# Mutating a nanobody against a bacterial DUF488 family protein

The target is a bacterial DUF488 family protein: MIRLQRVYDEHGPDSRAGTRFLVDRLWPRGLKKADLHLDGWPREVGPSTELRRWFAHDVERWDEFRRRYTRELDAHHDAWEPLLEAARQGRVTLLFGARDTEHNNAVVLKDYLEARLKRPARTKPRRTVH

The starting nanobody, numbered sequentially along its chain: QVQLQESGGGLVQAGGSLRLSCTTSGFTSNFFVLSWFRQAPGEEREFVGAIRAFRGKTDYADSVKGRFTISRDNAKNTFYLQMNSLKTEDTAVYYCAKSLDNSIDSSPGDMDYWGQGTQVTVSS

Predicted starting complex, target first:
């Protein structure tokens, strides 16, 4: 199971269960690493600087942001594969800083990983099956 | 809490070998990089090598490549630095360190957790 937690909101017991990953490229202002109790900070899984600046939290750009960020994730298998493995082993919480809890990179990444949890591990030299 | 503890340091003759251990605790996933650094007196900490916990890929500083090997005990939370063909310039305090990023980085400033260090002295 994959959960989302905004870093600036209160972290309940369910958010602290399992493994915890910050999925933003930039560190959240005003917080120390000790305050978040992270198991990892996969910076490379976050949207590119160009995509983040283009999106600029503009809800009108949400559908295109989802498409572009999904393409970035498709190109960076090594960045998110450990997150998928952690999600197969237990509960995962994806931490994020964005104020908009419905239109952010963590929402897209959660959907991306959950879709891949329904697929068996690849055992052939082929990369993807459609 | 994440804790790192080095052991296995000591005195060894040039050309000899030594195996350092880094015992780790508080790790709940394989999403990290475990690195070895060293610091000689009056010098800054310098990168020695690293291993990604996920799938075990390694990288080494040019000065130790081919002589040093990093490995992990799959059944334990222990990482090793096997040092062969030791030289007097390998004399230093050796530290293990952990980064929360999955990228190998040679900068001490990018490490999130450090061990206390273990002394290695290579005599001529």
């Amino acid at each position: 199971m994959i959960r989302l937690q905004r870093v600036y909101d209160e972290h309940g017991p369910d958010s602290r269960a399992g493994t915890r990953f910050l999925v933003d490229r930039l560190w959240p202002r005003g917080l120390k690493k000790a305050d978040l109790h992270l198991d990892g900070w996969p910076r490379e899984v976050g949207p590119s600087t160009e995509l983040r600046r283009w999106f600029a939290h503009d809800v009108e750009r949400w559908d295109e942001f989802r498409r572009r960020y999904t393409r970035e994730l498709d190109a960076h298998h090594d960045a998110w594969e450990p997150l998928l493995e952690a999600a197969r082993q237990g509960r995962v919480t994806l931490l994020f800083g964005a104020r908009d809890t419905e239109h952010n990179n963590a929402v897209v990444l959660k959907d991306y990983l959950e879709a891949r949890l329904k697929r068996p591990a690849r055992t052939k030299p082929r990369r993807t099956v459609h | 809490q994440v804790q790192l503890q080095e052991s296995g340091g000591g005195l060894v003759q040039a050309g000899g070998s030594l195996r350092l251990s880094c015992t780790t605790s508080g790790f709940t996933s394989n999403f990290f990089v475990l690195s070895w650094f060293r610091q000689a007196p009056g010098e800054e900490r310098e990168f020695v090598g690293a291993i990604r916990a996920f799938r075990g890929k390694t990288d080494y500083a040019d000065s130790v490549k081919g002589r040093f090997t990093i490995s992990r005990d799959n059944a334990k939370n222990t990482f090793y630095l096997q040092m062969n063909s030791l030289k007097t310039e390998d004399t230093a305090v050796y530290y293990c360190a952990k980064s929360l990023d999955n990228s190998i980085d040679s900068s001490p400033g990018d490490m999130d957790y450090w061990g206390q260090g273990t002394q290695v002295t290579v005599s001529s």

Every structure and binding outcome here is predicted by computation, not measured.

## R to V at position 55

The binder's R55, in CDR2, forms a salt bridge with target E81. Changing it to V seems unfavorable to predicted binding. The mutant cannot be placed reliably, perhaps because a short, nonpolar side chain suits this site poorly. The starting design remains the incumbent, the best so far.

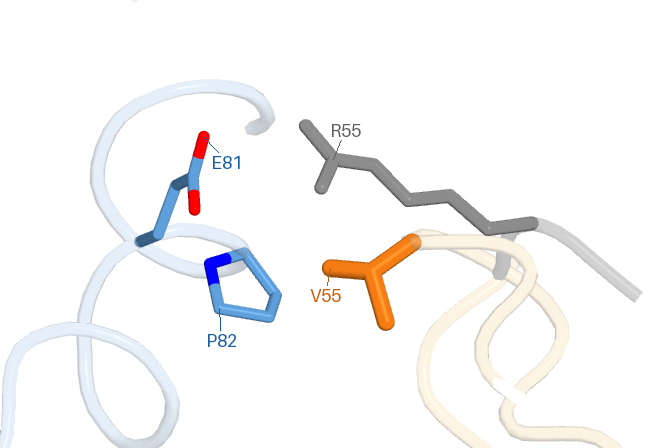
R to V at position 55, with the old side chain gray, the new one orange, and target E81 and P82 blue. Each close-up shows one of several predicted models, with close polar atoms joined by dashes; a bond that most other predictions lack is treated as absent in the text.

## F to L at position 31

In CDR1, F31 rests against target F21, P42 and P82. With L there, the mutant is a predicted improvement and becomes the incumbent. L31 keeps those partners and adds target L83, suggesting that it settles well into this hydrophobic patch.

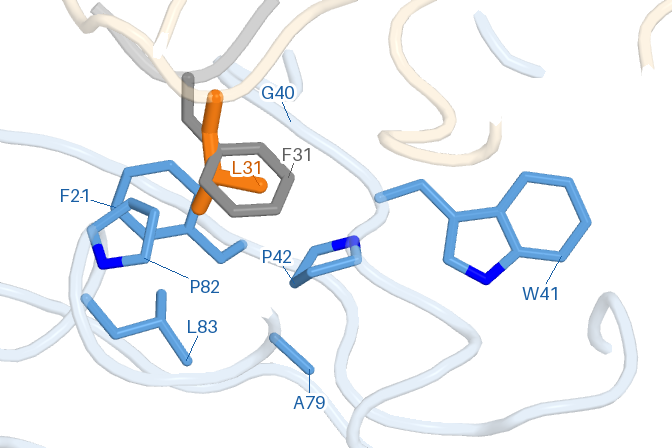
F to L at position 31, among target F21, P42, P82 and L83.

## F to Y at position 54, R to E at position 55

Binder F54 lies against target E81, P82 and E85, while R55 pairs with E81. Predicted affinity is about the same after both mutations, so the incumbent stays. Y54 keeps the same partners, and E55 makes no lasting contact. The salt bridge appears dispensable, at least alongside Y54.

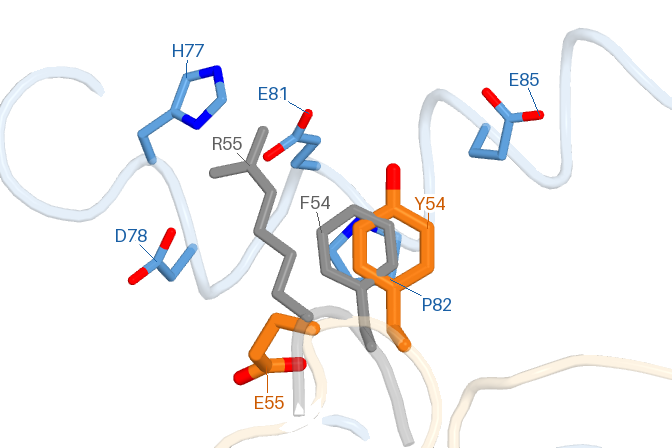
F to Y at position 54 and R to E at position 55, near target E81, P82 and E85.

## L to E at position 100

In CDR3, L100 touches target G40 and shares a backbone hydrogen bond with target W41. The E mutant shows greatly reduced binding in the model and has no dependable pose. A likely cost is burying a charge where the two backbones meet.

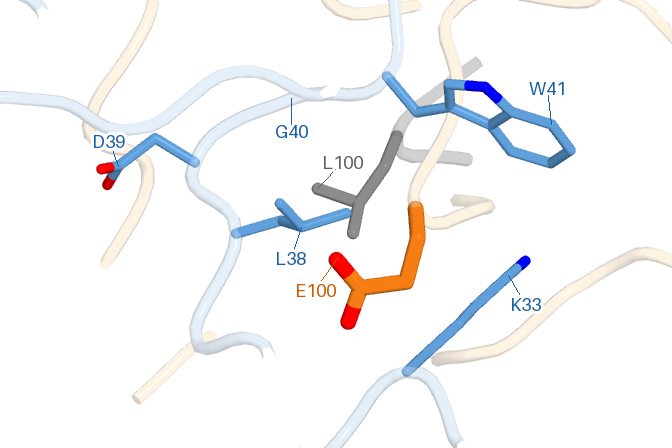
L to E at position 100, overlaid on the earlier pose, near target K33, G40 and W41.

## L to D at position 31

Binder L31 sits among target F21, P42, P82 and L83. Following mutation to D, the complex is predicted to be far less stable. No clear binding geometry emerges, plausibly because these nonpolar partners cannot replace the water a carboxylate must shed.

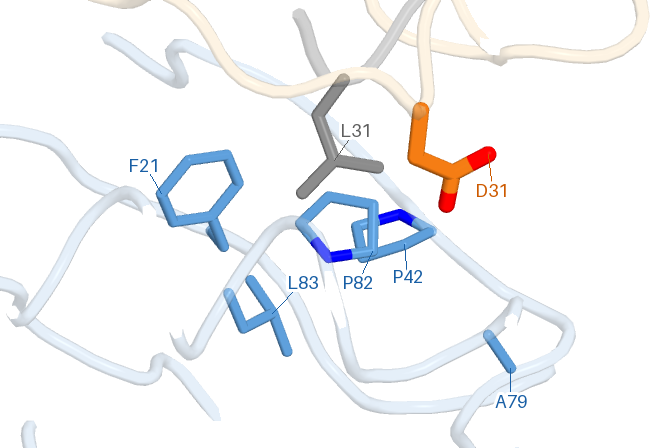
L to D at position 31, with target F21, P42, P82 and L83.

## F to W at position 54, R to E at position 55, L to T at position 100

Binder F54 and R55 engage the target helix around E81, and L100 meets target G40 and W41. Together, the mutations seem to hurt predicted binding badly. The model finds no convincing placement, and the blame cannot be assigned to any one change.

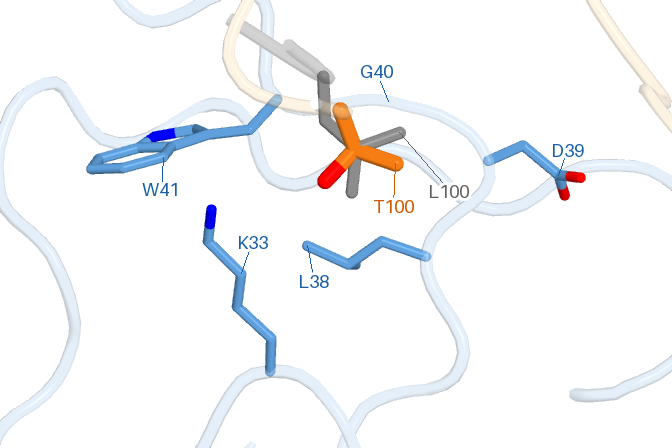
L to T at position 100, near target L38, G40 and W41.

## S to F at position 29

S29, in CDR1, leans on target F21. Placing F here appears unfavorable to modelled binding. The resulting pose is uncertain; a bulky ring may not fit where serine does.

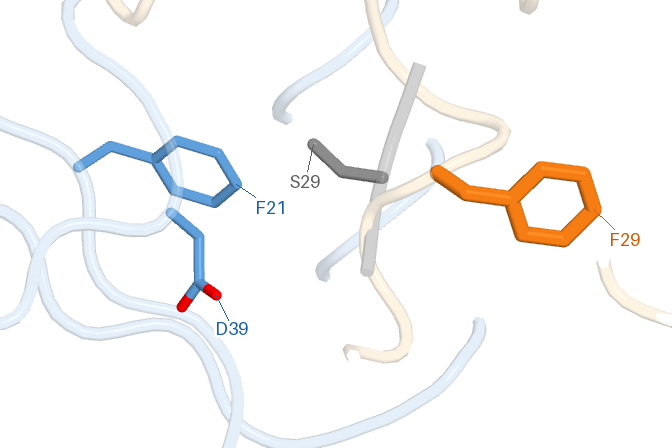
S to F at position 29, beside target F21 and D39.

## S to F at position 29, G to A at position 109

Binder S29 contacts target F21, whereas G109 in CDR3 has no regular partner. This pair of mutations is a predicted regression from the incumbent.

Neither new residue holds onto the target, and the binder shifts. Its F27, L31 and L100 gain target T19, A86 and L38, respectively, but L31 leaves P42 and L83, and T28 loses its hydrogen bond to target D39. F29 is the likelier culprit, since it also fares worse alone.

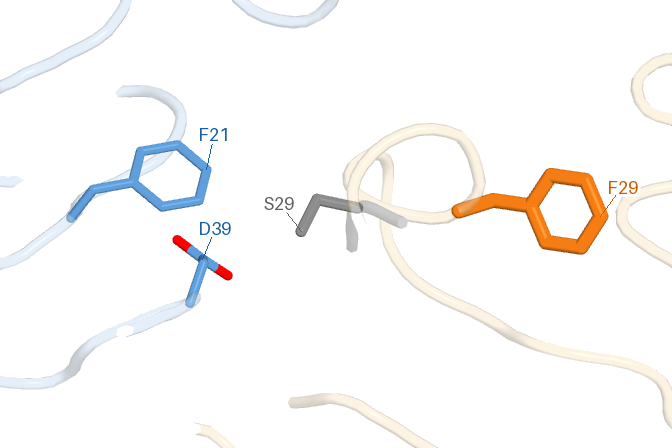
S to F at position 29, with target F21 and D39.

## L to G at position 31, S to A at position 103

Binder L31 occupies the hydrophobic patch, while S103 in CDR3 only grazes target E44. Predicted affinity falls far below the incumbent's, and the mutant lacks a reliable pose. Removing the leucine side chain is the probable cause, though neither mutation is tested alone.

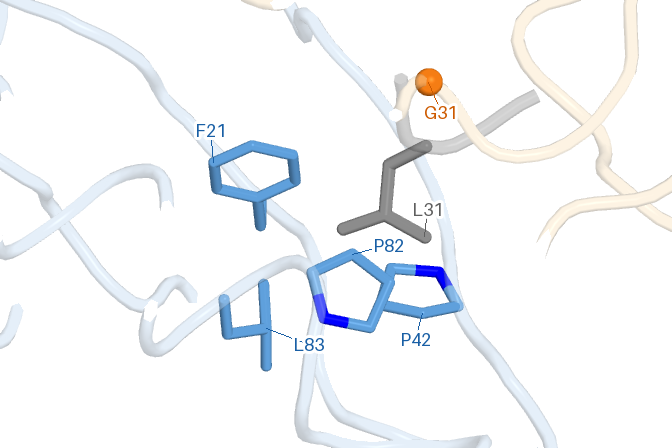
L to G at position 31, facing target F21, P42, P82 and L83.

## L to W at position 31, R to F at position 52, S to Y at position 103

Binder L31 fills the same patch, R52 in CDR2 brushes target E44 and D78, and S103 skims E44. The mutant shows much weaker computed binding and no trustworthy arrangement. Three new aromatic side chains may crowd the interface.

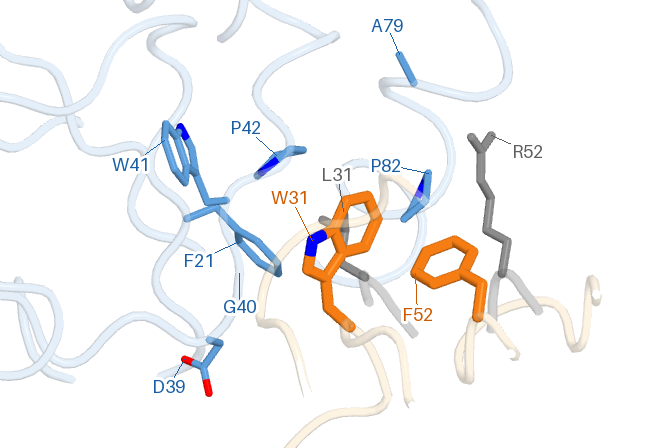
L to W at position 31 and R to F at position 52, with target F21, P42 and P82.

## L to R at position 31

Binder L31 has only nonpolar partners: target F21, P42, P82 and L83. With R in its place, the complex is expected to be far less stable. No firm pose is found. As with D, the patch seems to reject a charged side chain.

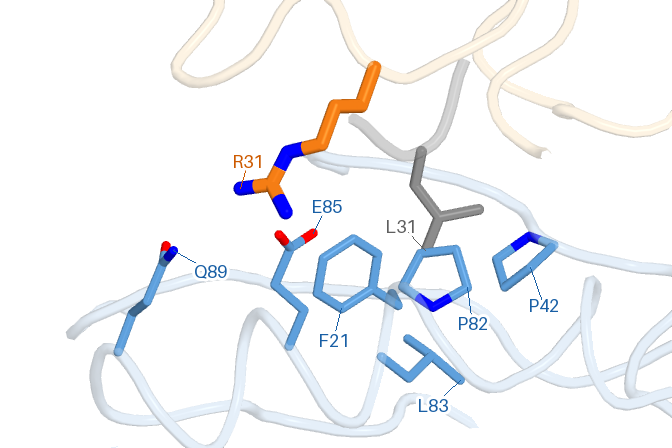
L to R at position 31, overlaid on the earlier pose, near target F21, P82 and E85.

## D to Y at position 105

D105, in CDR3, makes no consistent contact with the target. The Y mutant is a predicted improvement and becomes the incumbent.

Y105 has no consistent contact either. Elsewhere, binder N30 gains a hydrogen bond to target E85, and L100 trades target G40 for K33 and L38. The benefit is probably indirect, perhaps arising from the loop's shape or the removal of a negative charge.

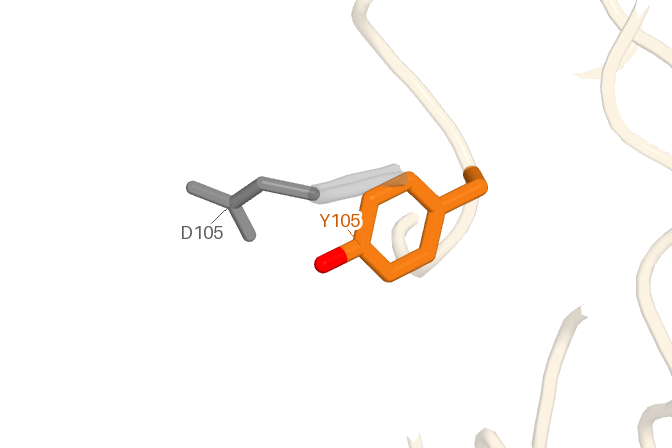
D to Y at position 105, with the old binder overlaid on the new pose and no target residue close enough to draw.

## N to E at position 102

In CDR3, N102 lies against target P42 and makes a backbone hydrogen bond with target W41. With E here, predicted affinity is diminished versus the incumbent.

E102 only brushes target W41 and P82. Binder S29 picks up target F21, but N30 loses its bond to E85. The two missing hydrogen bonds may explain the decline: even a backbone bond can depend on the side chain.

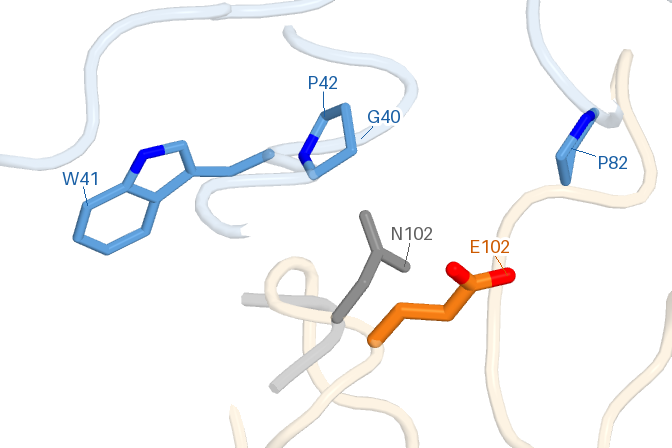
N to E at position 102, near target W41, P42 and P82.

## T to K at position 28, L to F at position 31

In CDR1, T28 hydrogen-bonds to target D39, and L31 sits in the hydrophobic patch. The double mutant shows improved predicted binding, and both mutations are carried forward.

K28 now rests against D39, and F31 keeps all the leucine's partners, including L83, which the original F31 lacked. Lysine may suit its acidic neighbor, though no salt bridge appears and neither mutation can take sole credit. The earlier advantage of L over F may depend on context.

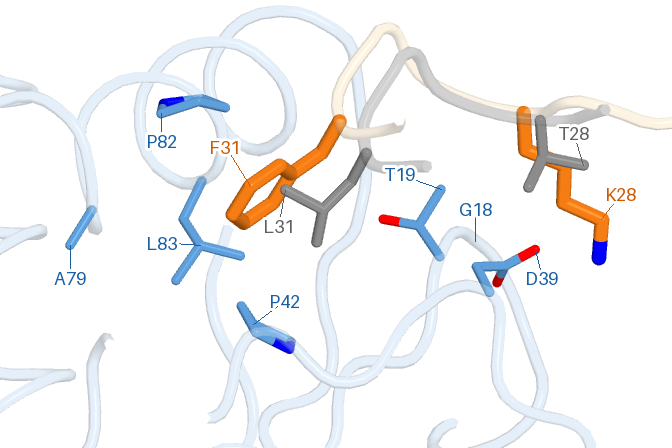
T to K at position 28 and L to F at position 31, with target D39, P42, P82 and L83.

## S to I at position 29, N to E at position 102, I to M at position 104

By now, binder S29 only skims target T19, F21 and A86, N102 just reaches W41, and I104 has no stable partner. Following these mutations, the modelled complex is more stable, and the mutant becomes the incumbent.

I29 and M104 make no lasting contact, and E102 lightly touches target W41 and P42. The binder shifts, moving F31 from target F21, P42 and P82 to E85, A86 and Q89. These contacts do not readily explain the gain, though E102 may cost less now that N102 has no hydrogen bond to lose.

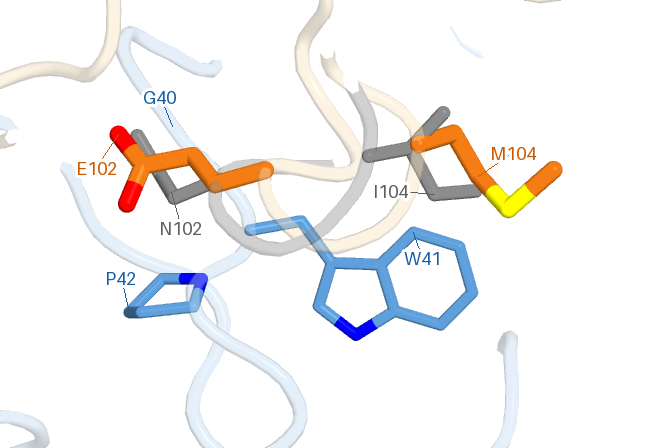
N to E at position 102 and I to M at position 104, near target G40, W41 and P42.

## F to Y at position 54

Binder F54 still covers target E81, P82 and E85. Placing Y here seems inconsequential for predicted binding, so the incumbent keeps F. The contacts are unchanged, suggesting that the ring does the work and the hydroxyl adds little.

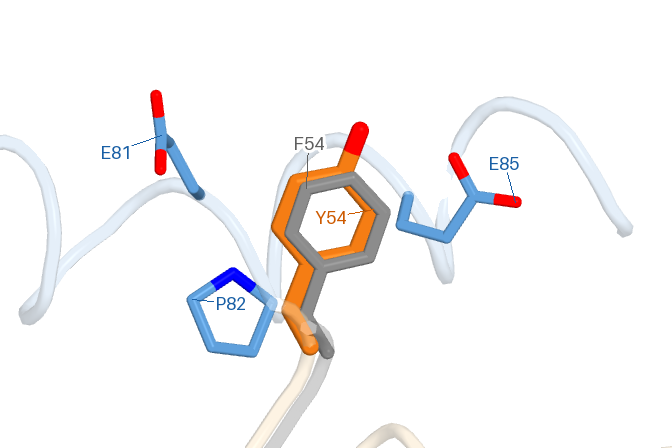
F to Y at position 54, against target E81, P82 and E85.

## S to R at position 103

Binder S103 makes glancing contact with target R43 and E44. The R mutant is a large predicted regression.

R103 gains packing and a salt bridge with E44, but binder F31, F32 and A53 lose target E85, G40 and P82, respectively. Accommodating the long side chain apparently costs more than the new charge pair returns.

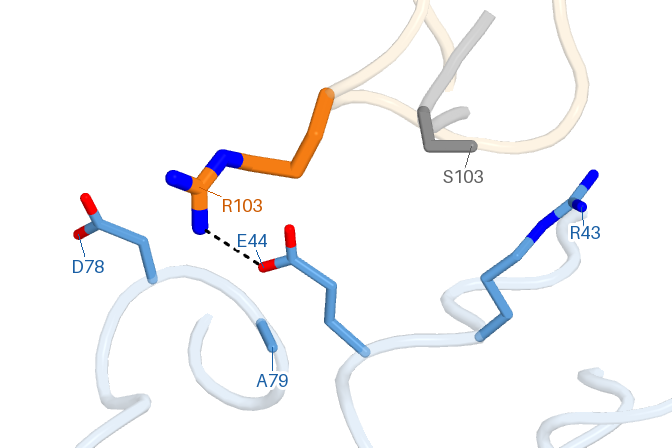
S to R at position 103, beside target R43 and E44.

## N to D at position 30, D to G at position 101

Binder N30 grazes target E85 and Q89, while D101 in CDR3 contacts target W41 and forms a salt bridge with R43. Computed affinity drops sharply, and the pose becomes unreliable. Glycine cannot make that bridge, and D30 may repel E85; either could contribute.

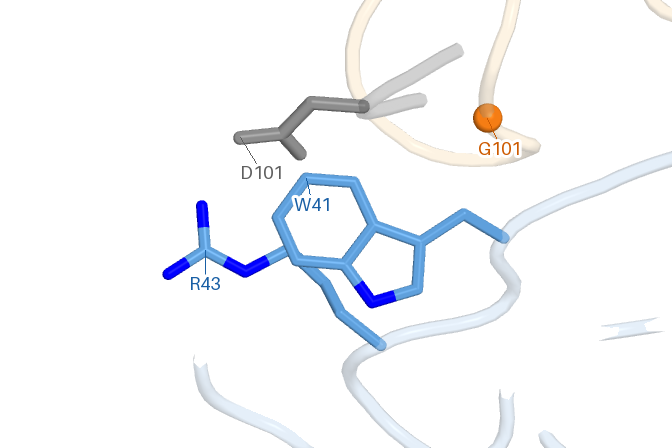
D to G at position 101, with target W41 and R43.

## What the target wants from a binder

The best design carries T to K at position 28, S to I at position 29, N to E at position 102, I to M at position 104 and D to Y at position 105, with position 31 back at F. It has a confidently modelled interface and is predicted to bind far better than the starting nanobody.

Its sequence: QVQLQESGGGLVQAGGSLRLSCTTSGFKINFFVLSWFRQAPGEEREFVGAIRAFRGKTDYADSVKGRFTISRDNAKNTFYLQMNSLKTEDTAVYYCAKSLDESMYSSPGDMDYWGQGTQVTVSS

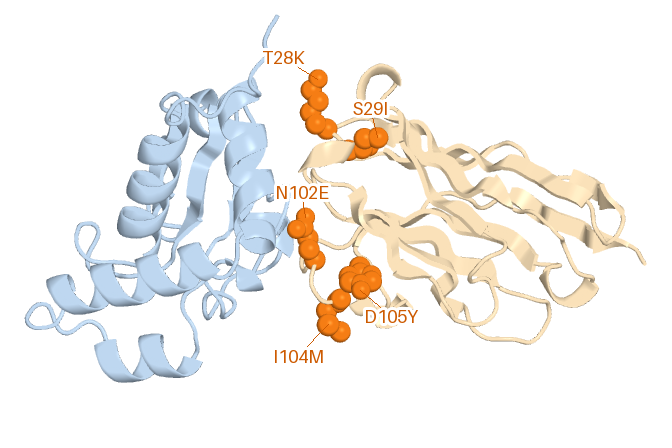
The whole final complex, with the target pale blue, the binder pale orange and side chains that differ from the start as orange spheres.

The predictions favor hydrophobic packing from all three binder loops. Position 31 suits F or L, with F31 ending up against target E85, A86 and Q89, while F32 covers target F21, D39 and G40. In CDR2, A53 meets target P82, and F or Y at position 54 lies along the same helix. In CDR3, L100 contacts target K33, L38 and D39 and bonds to the backbone of W41.

Charged binder residues complete the interface: D101 pairs with target R43, D112 with K33, and the apparently more negotiable R55 with E81, while K98 hydrogen-bonds to the backbone of target D39.

The predictions disfavor charge at position 31, E at 100, V at 55, F at 29 and R at 103. Combinations that put G or W at 31, T at 100 or G at 101 also fare badly. Above all, they favor preserving the packing across the interface over adding a salt bridge at its expense.